The target is a putative pterin-4-alpha-carbinolamine dehydratase from Actinomycetota.

Target sequence: MAWHEEGSALVQDYEFGDFAGAIRFVNEVARLAEAKGHHPDILIHGWNKVRLTLSTHTSGTVTDLDRGLAADIDDL

Starting nanobody, numbered sequentially: EVQLVESGGGLVQPGGSLRLSCAASGFIFDRATMSWVRQAPGKGLEWVSYITLYYNMLNYADSVKGRFTISRDNSKNTLYLQMNSLRAEDTASYYCARSESLKSLDDVWGQGTLVTVSS

Predicted starting complex, target first:
Amino acid sequence: MAWHEEGSALVQDYEFGDFAGAIRFVNEVARLAEAKGHHPDILIHGWNKVRLTLSTHTSGTVTDLDRGLAADIDDL
Amino acid sequence: EVQLVESGGGLVQPGGSLRLSCAASGFIFDRATMSWVRQAPGKGLEWVSYITLYYNMLNYADSVKGRFTISRDNSKNTLYLQMNSLRAEDTASYYCARSESLKSLDDVWGQGTLVTVSS
């Protein structure tokens, strides 16, 4: 799994076999985000695709919070 | 014990289509990853596609994107690979495999099914 940097954010794109699977994944990402107090932008699009964007608005750069959340999401 | 049995291979002309099946016995619904991996004659293994069982998350090698579709039927414990617009370079033995995670590759393998794309 390779997150890539786009500007000041980490970005990952996902494709799913159905909408329900995409929603299950997003719900787990939301649980991790609430636990860390650090929230990604979550885009569900094309019925079966998800884009996650992790950034730290106060710093304007990718931070250890962003990288930590990315690591937790990769362990799902 | 999980066992994987592939079928559906054969001889097909370029531009043709085949659907491969992978029947899993002993399969339980969990967080495992199911994959298709192929080996062309005299070549190394090439990863083709995967699906995660819990989230139904999909991915494809660039060489097959837009032509191959991975799927499964939960009621039959069967993994599929729909191969369209086949090319000579798709000639290979195709294996399905199960792994514990994306980082832990290929704990259980099938016997393979041969696909030959030739005019």

All structures and binding effects described here are computed predictions, not measurements.

## Candidate 1: Y55V+N56L

As a variant of the starting nanobody, our first template, Y55V+N56L is predicted to be a far weaker binder. In the template's CDR2, Y55 lies against target F16, R24, F25, E28 and L76, while N56 hydrogen-bonds to target G17 and D18. Valine is much smaller than tyrosine, and leucine lacks asparagine's polar amide. Either could matter, but the candidate cannot be placed reliably on the target.

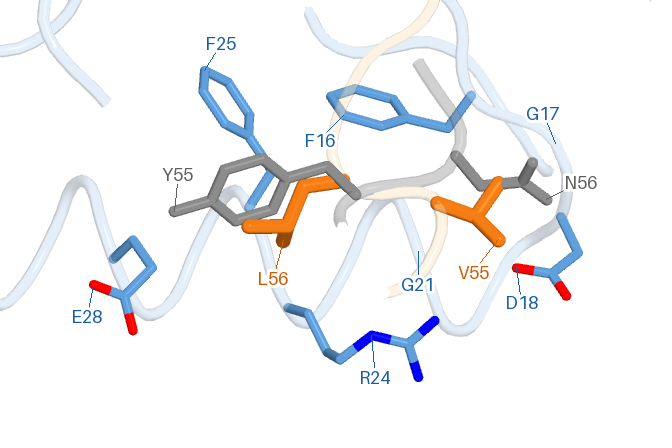
Y55V+N56L, with old side chains in gray, new ones in orange, and target residues including F16, D18 and F25 in blue. Here and below, any dashes link polar atoms that lie close in one sampled model; the discussion ignores those that don't recur across predictions.

## Candidate 2: Y54R

For predicted binding, Y54R is harmful. The backbone hydrogen bond from position 54 to target R24 survives, but the arginine side chain finds no partner. Elsewhere, binder M57 picks up target M1 and binder N56 stops resting against target G17. These small shifts do not clearly explain the decline.

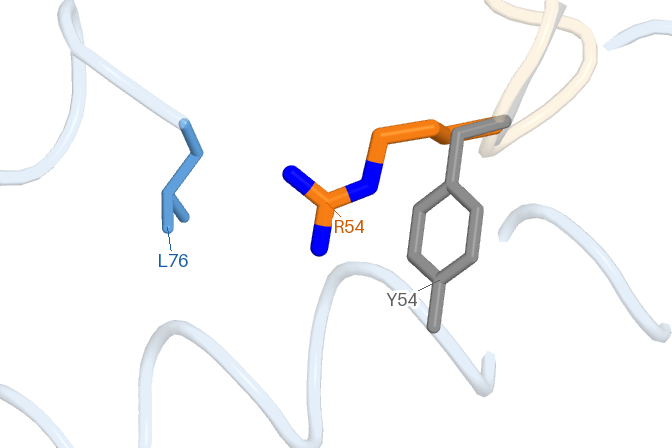
Y54R, shown with target L76.

## Candidate 3: L102V+L105P

The L102V+L105P candidate is expected to show stronger binding than the template. Neither CDR3 position touches the target consistently, before or after, so contacts offer no explanation. Valine and proline both restrict backbone freedom and might steady the loop, though their effects cannot be separated. Both edits enter the template.

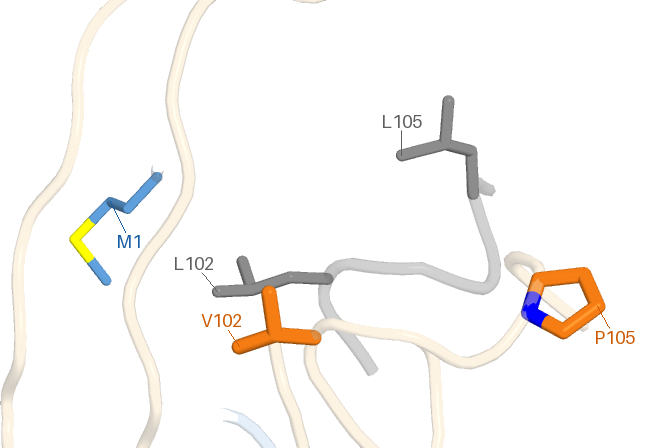
L102V+L105P, shown with target M1.

## Candidate 4: N56L

One would expect N56L to bind far more weakly than the template. Leucine keeps the backbone-to-backbone hydrogen bond and the packing with target G17, but the hydrogen bond to target D18 disappears. A hydrocarbon side chain has no donor to offer an aspartate, which likely accounts for the loss. N56 stays.

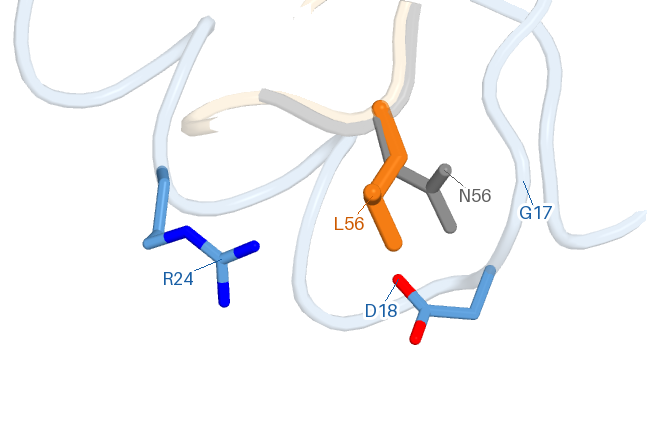
N56L beside target G17, D18 and R24.

## Candidate 5: Y54E+Y55L

Predicted binding with Y54E+Y55L worsens. Binder E54 retains the backbone hydrogen bond to target R24 but loses the packing that Y54 makes there in this template. Binder L55 reaches only target R24 and F25, giving up F16, E28 and L76. Thinner packing is a plausible cause, and either edit may contribute.

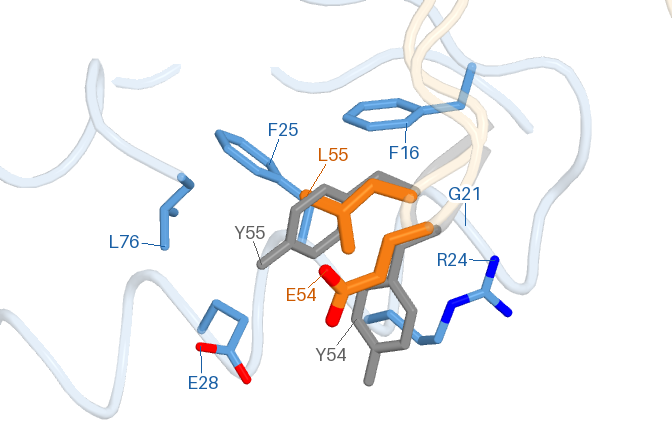
Y54E+Y55L with target F16, R24, F25, E28 and L76.

## Candidate 6: Y55R+N59G

Y55R+N59G, applied to the template, yields a much looser binder in the prediction, with no dependable placement on the target. Arginine would bring a charge into the partly hydrophobic site of binder Y55, beside the already positive target R24. Binder N59 only grazes target M1, although glycine there could loosen CDR2.

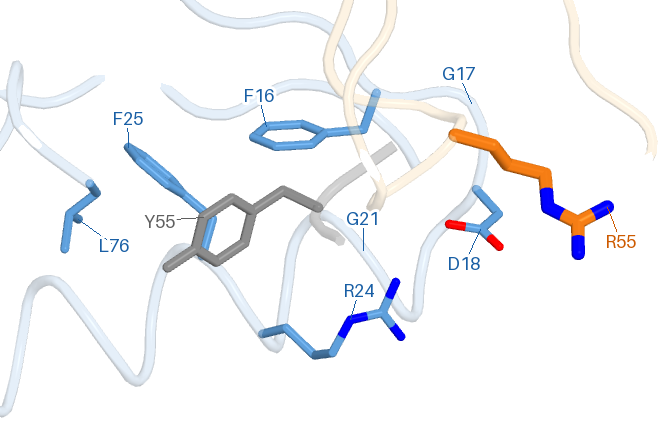
Y55R, overlaid on the template's pose, with target F16, R24, F25 and L76.

## Candidate 7: Y55E+L58F

Y55E+L58F is modelled as a far weaker binder than the template, and its position on the target is uncertain. Glutamate would replace an aromatic ring with a negative charge near target F16, F25 and E28, probably a poor match. The other edit alters binder L58, which normally lies along target E15, F16 and G17.

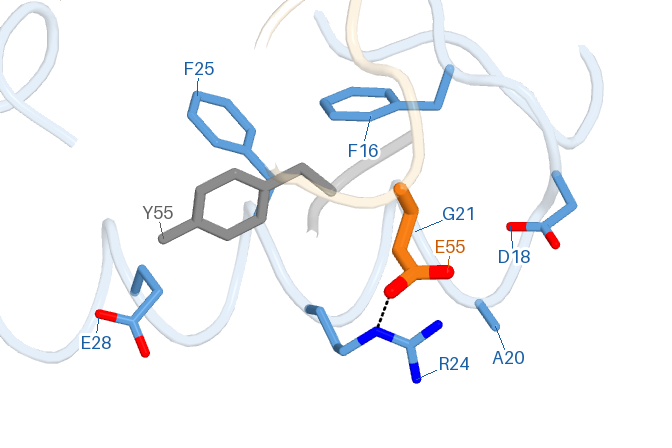
Y55E with target F16, D18, R24, F25 and E28.

## Candidate 8: Y55L+L58F

Y55L+L58F hurts predicted binding. Binder F58 preserves leucine's contacts, including the backbone hydrogen bond with target E15, while binder L55 again loses target F16, E28 and L76. The setback is smaller than with Y55E+L58F, suggesting that position 55 tolerates a hydrophobic replacement better than an acidic one.

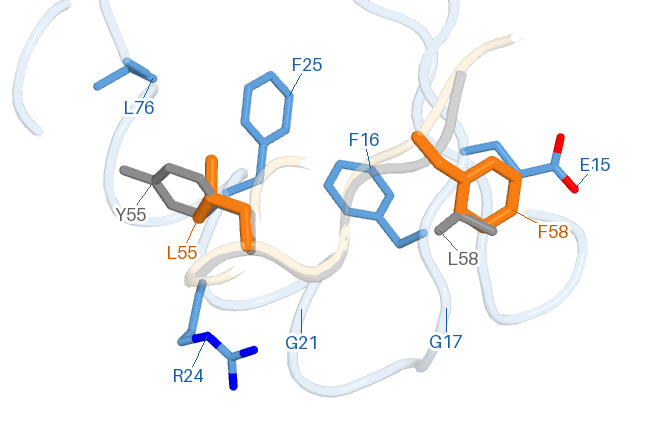
Y55L+L58F with target E15, F16, G17, R24 and F25.

## Candidate 9: Y55F

The Y55F candidate is predicted to bind more strongly than the template. Phenylalanine meets the same target residues as tyrosine: F16, R24, F25, E28 and L76. The ring therefore seems to be what counts. Unchanged contacts cannot explain the gain, but dropping the hydroxyl may spare the cost of partly burying a polar group. F55 joins the template.

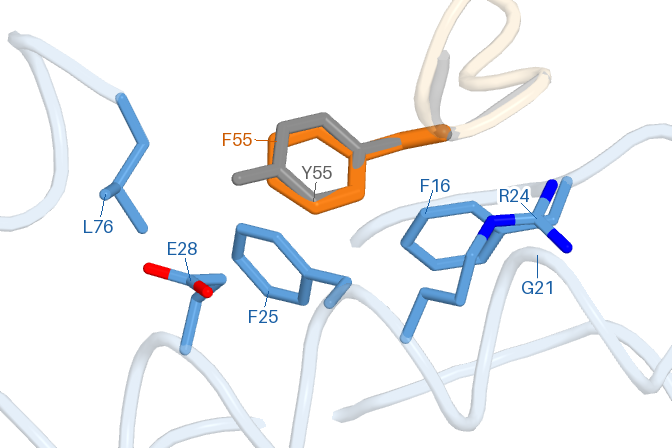
Y55F among target F16, R24, F25, E28 and L76.

## Candidate 10: N56F+L58F

Compared with the template, one would expect N56F+L58F to bind more weakly. Both positions keep their backbone hydrogen bonds, but binder F56 merely leans on target D18, where asparagine makes a hydrogen bond. The salt bridge from binder K103 to target D75 also goes. Losing these polar contacts probably outweighs the added packing.

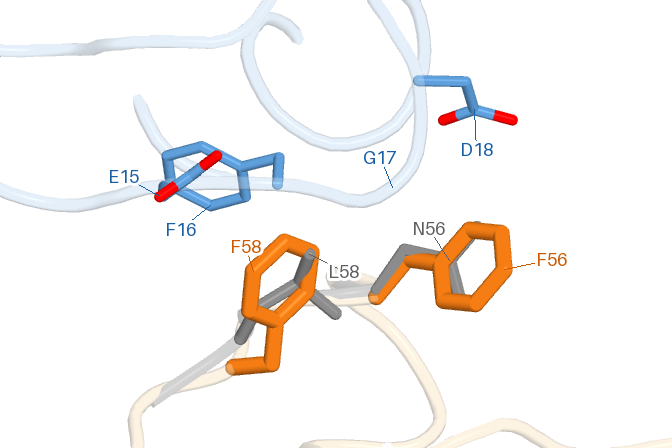
N56F+L58F along target E15, F16, G17 and D18.

## Candidate 11: F55L+L58I

Computed binding with F55L+L58I worsens sharply. Leucine at 55 once more touches only target R24 and F25. Binder I58 keeps its backbone hydrogen bond to target E15 but no longer packs against that residue, perhaps because isoleucine branches closer to the backbone. The two packing losses may add up.

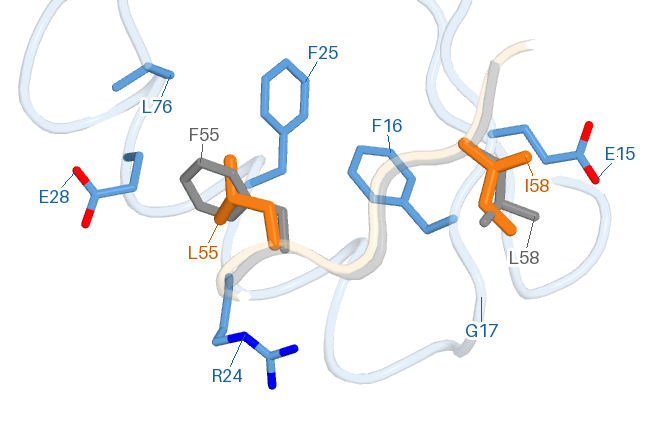
F55L+L58I with target E15, F16, R24, F25, E28 and L76.

## Candidate 12: F55G+L58F

Applying F55G+L58F is predicted to yield a far looser binder, and no convincing bound arrangement emerges. Glycine removes the whole side chain that fits against target F16 and F25, and makes the backbone more flexible. Since F58 keeps its contacts in candidates 8 and 10, the missing ring is the likelier cause.

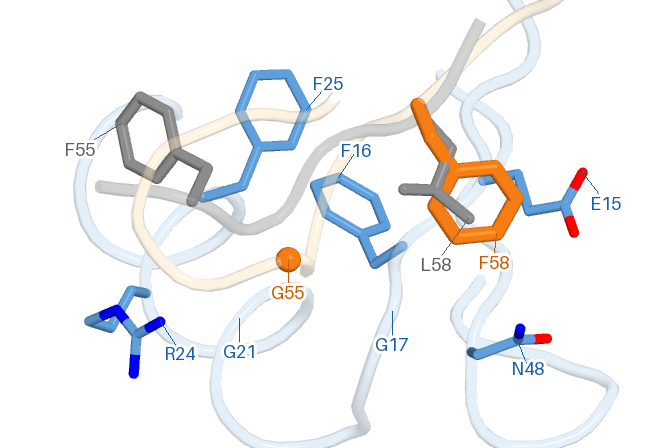
F55G+L58F, overlaid on the template's pose, with target E15, F16, R24 and F25.

## Candidate 13: A32S+K103R

A32S+K103R is predicted to be about as effective a binder as the template. Position 32, in CDR1, makes no lasting target contact with either side chain. Binder K103 rests against target D74 and forms a salt bridge with D75, whereas arginine only brushes both. Keeping a positive charge near these acids may be enough. The template is unchanged.

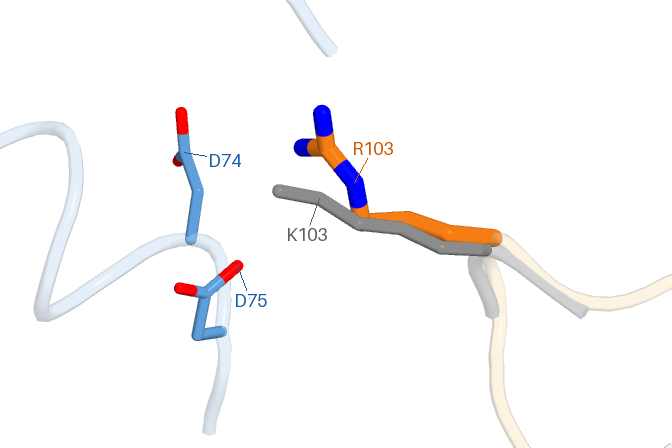
K103R beside target D74 and D75.

## Candidate 14: L58I+N59Y

For modelled binding, L58I+N59Y is detrimental. Binder I58 again loses packing against target E15 while keeping the backbone hydrogen bond. Binder Y59 gives up asparagine's faint touch on target M1 and finds nothing steady in return. This hints that leucine's shape suits the target strand better, though neither edit is tested alone.

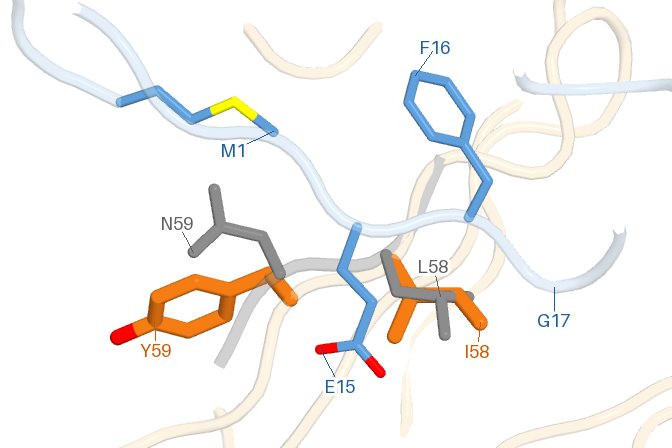
L58I+N59Y with target M1, E15, F16 and G17.

## Candidate 15: M34L+Y54R

The M34L+Y54R candidate is expected to show stronger binding than the template. Binder R54 keeps the backbone hydrogen bond to target R24 and now packs against target E28, forming a salt bridge. That may outweigh the nearby positive charge of target R31 and the lost packing between binder N56 and target G17.

Position 34, in CDR1, has no persistent target contact either way. Yet Y54R alone, in the starting nanobody, makes no such bridge and fares worse, so M34L or the edits adopted since may matter. Both edits enter the template.

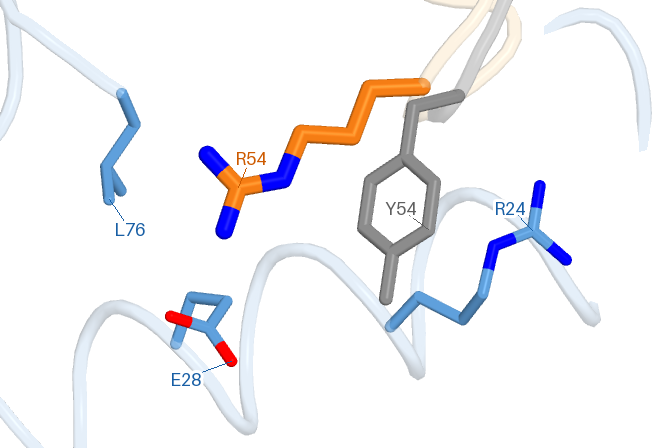
Y54R with target R24, E28 and L76.

## Candidate 16: S104L

One would expect S104L to bind about as tightly as the template. Neither serine nor leucine at this CDR3 position engages the target steadily, so the extra hydrophobic surface apparently goes unused. S104 stays.

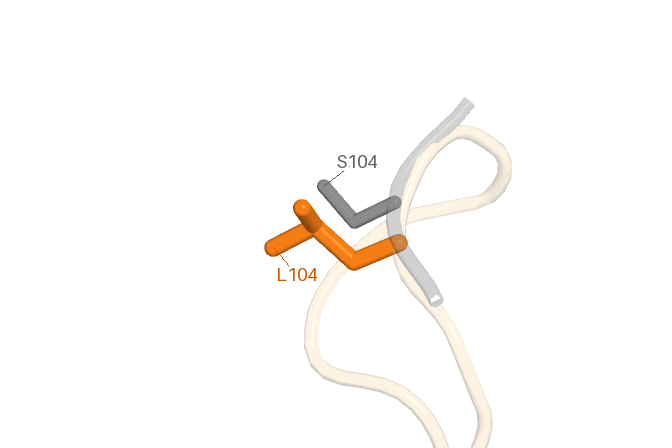
S104L, with no target residue close enough to draw.

## Candidate 17: S101G

Predicted binding with S101G holds roughly level. This CDR3 position also lacks a stable target contact before and after, so removing its side chain seems to cost the interface little. The template keeps S101.

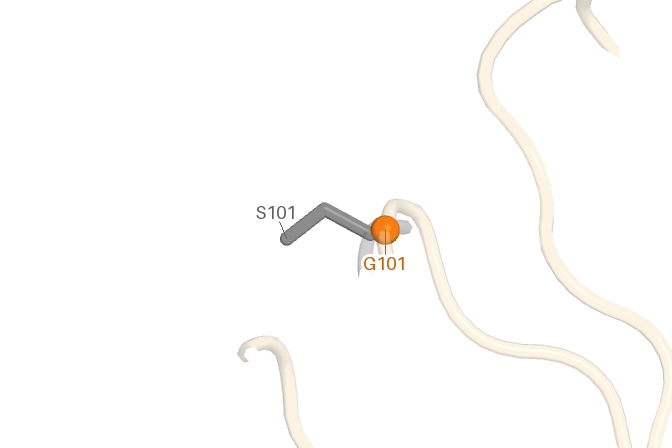
S101G, with no target residue within drawing range.

## Candidate 18: A32S+K103R

A32S+K103R, applied to the updated template, yields a binder predicted to be about equivalent. Binder S32 still has no regular partner on the target. This time binder R103 keeps the salt bridge to target D75, though it loses lysine's packing against target D74. Either basic residue appears to serve, and neither edit is adopted.

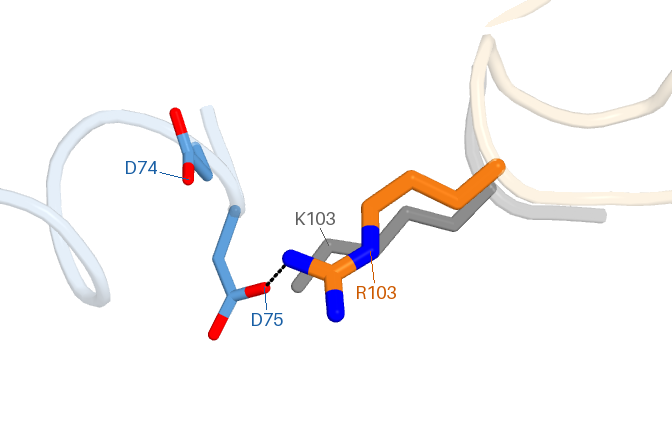
K103R with target D74 and D75.

## What the predictions favor

The best design overall carries M34L+Y54R+Y55F+L102V+L105P. It is predicted to bind far better than the starting nanobody, with moderate confidence in the modelled interface.

Final sequence: EVQLVESGGGLVQPGGSLRLSCAASGFIFDRATLSWVRQAPGKGLEWVSYITLRFNMLNYADSVKGRFTISRDNSKNTLYLQMNSLRAEDTASYYCARSESVKSPDDVWGQGTLVTVSS

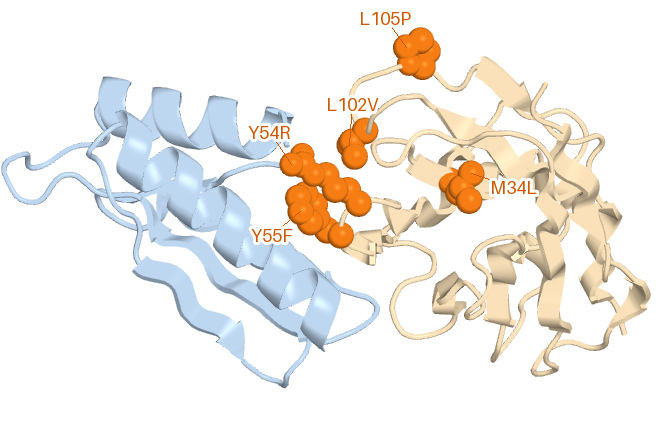
The whole final complex, with the target in pale blue, the binder in pale orange, and side chains that differ from the start as orange spheres.

CDR2 carries most of the interface. The predictions favor an aromatic ring at binder position 55, phenylalanine over tyrosine, to span target F16, R24, F25, E28 and L76. They favor asparagine at 56 for its hydrogen bond to target D18, and leucine at 58 for packing along target E15 to G17. The backbones of these two residues also pair with target G17 and E15, respectively. Between them, binder M57, never edited, supplies hydrophobic contact with target Y14, F16 and F25.

Positive side chains meet the target's acidic helix residues: lysine or arginine at binder position 103 for D75, and arginine at 54 for E28, the latter favored only alongside the other adopted edits. Binder V102 and P105 are worth keeping as a pair, despite making no steady contact.

The predictions argue against small, aliphatic or charged residues at 55, although each is tried only with a second edit, and against hydrophobic replacements at 56. No candidate with isoleucine or phenylalanine at 58 matches its template, so leucine remains the safer choice there.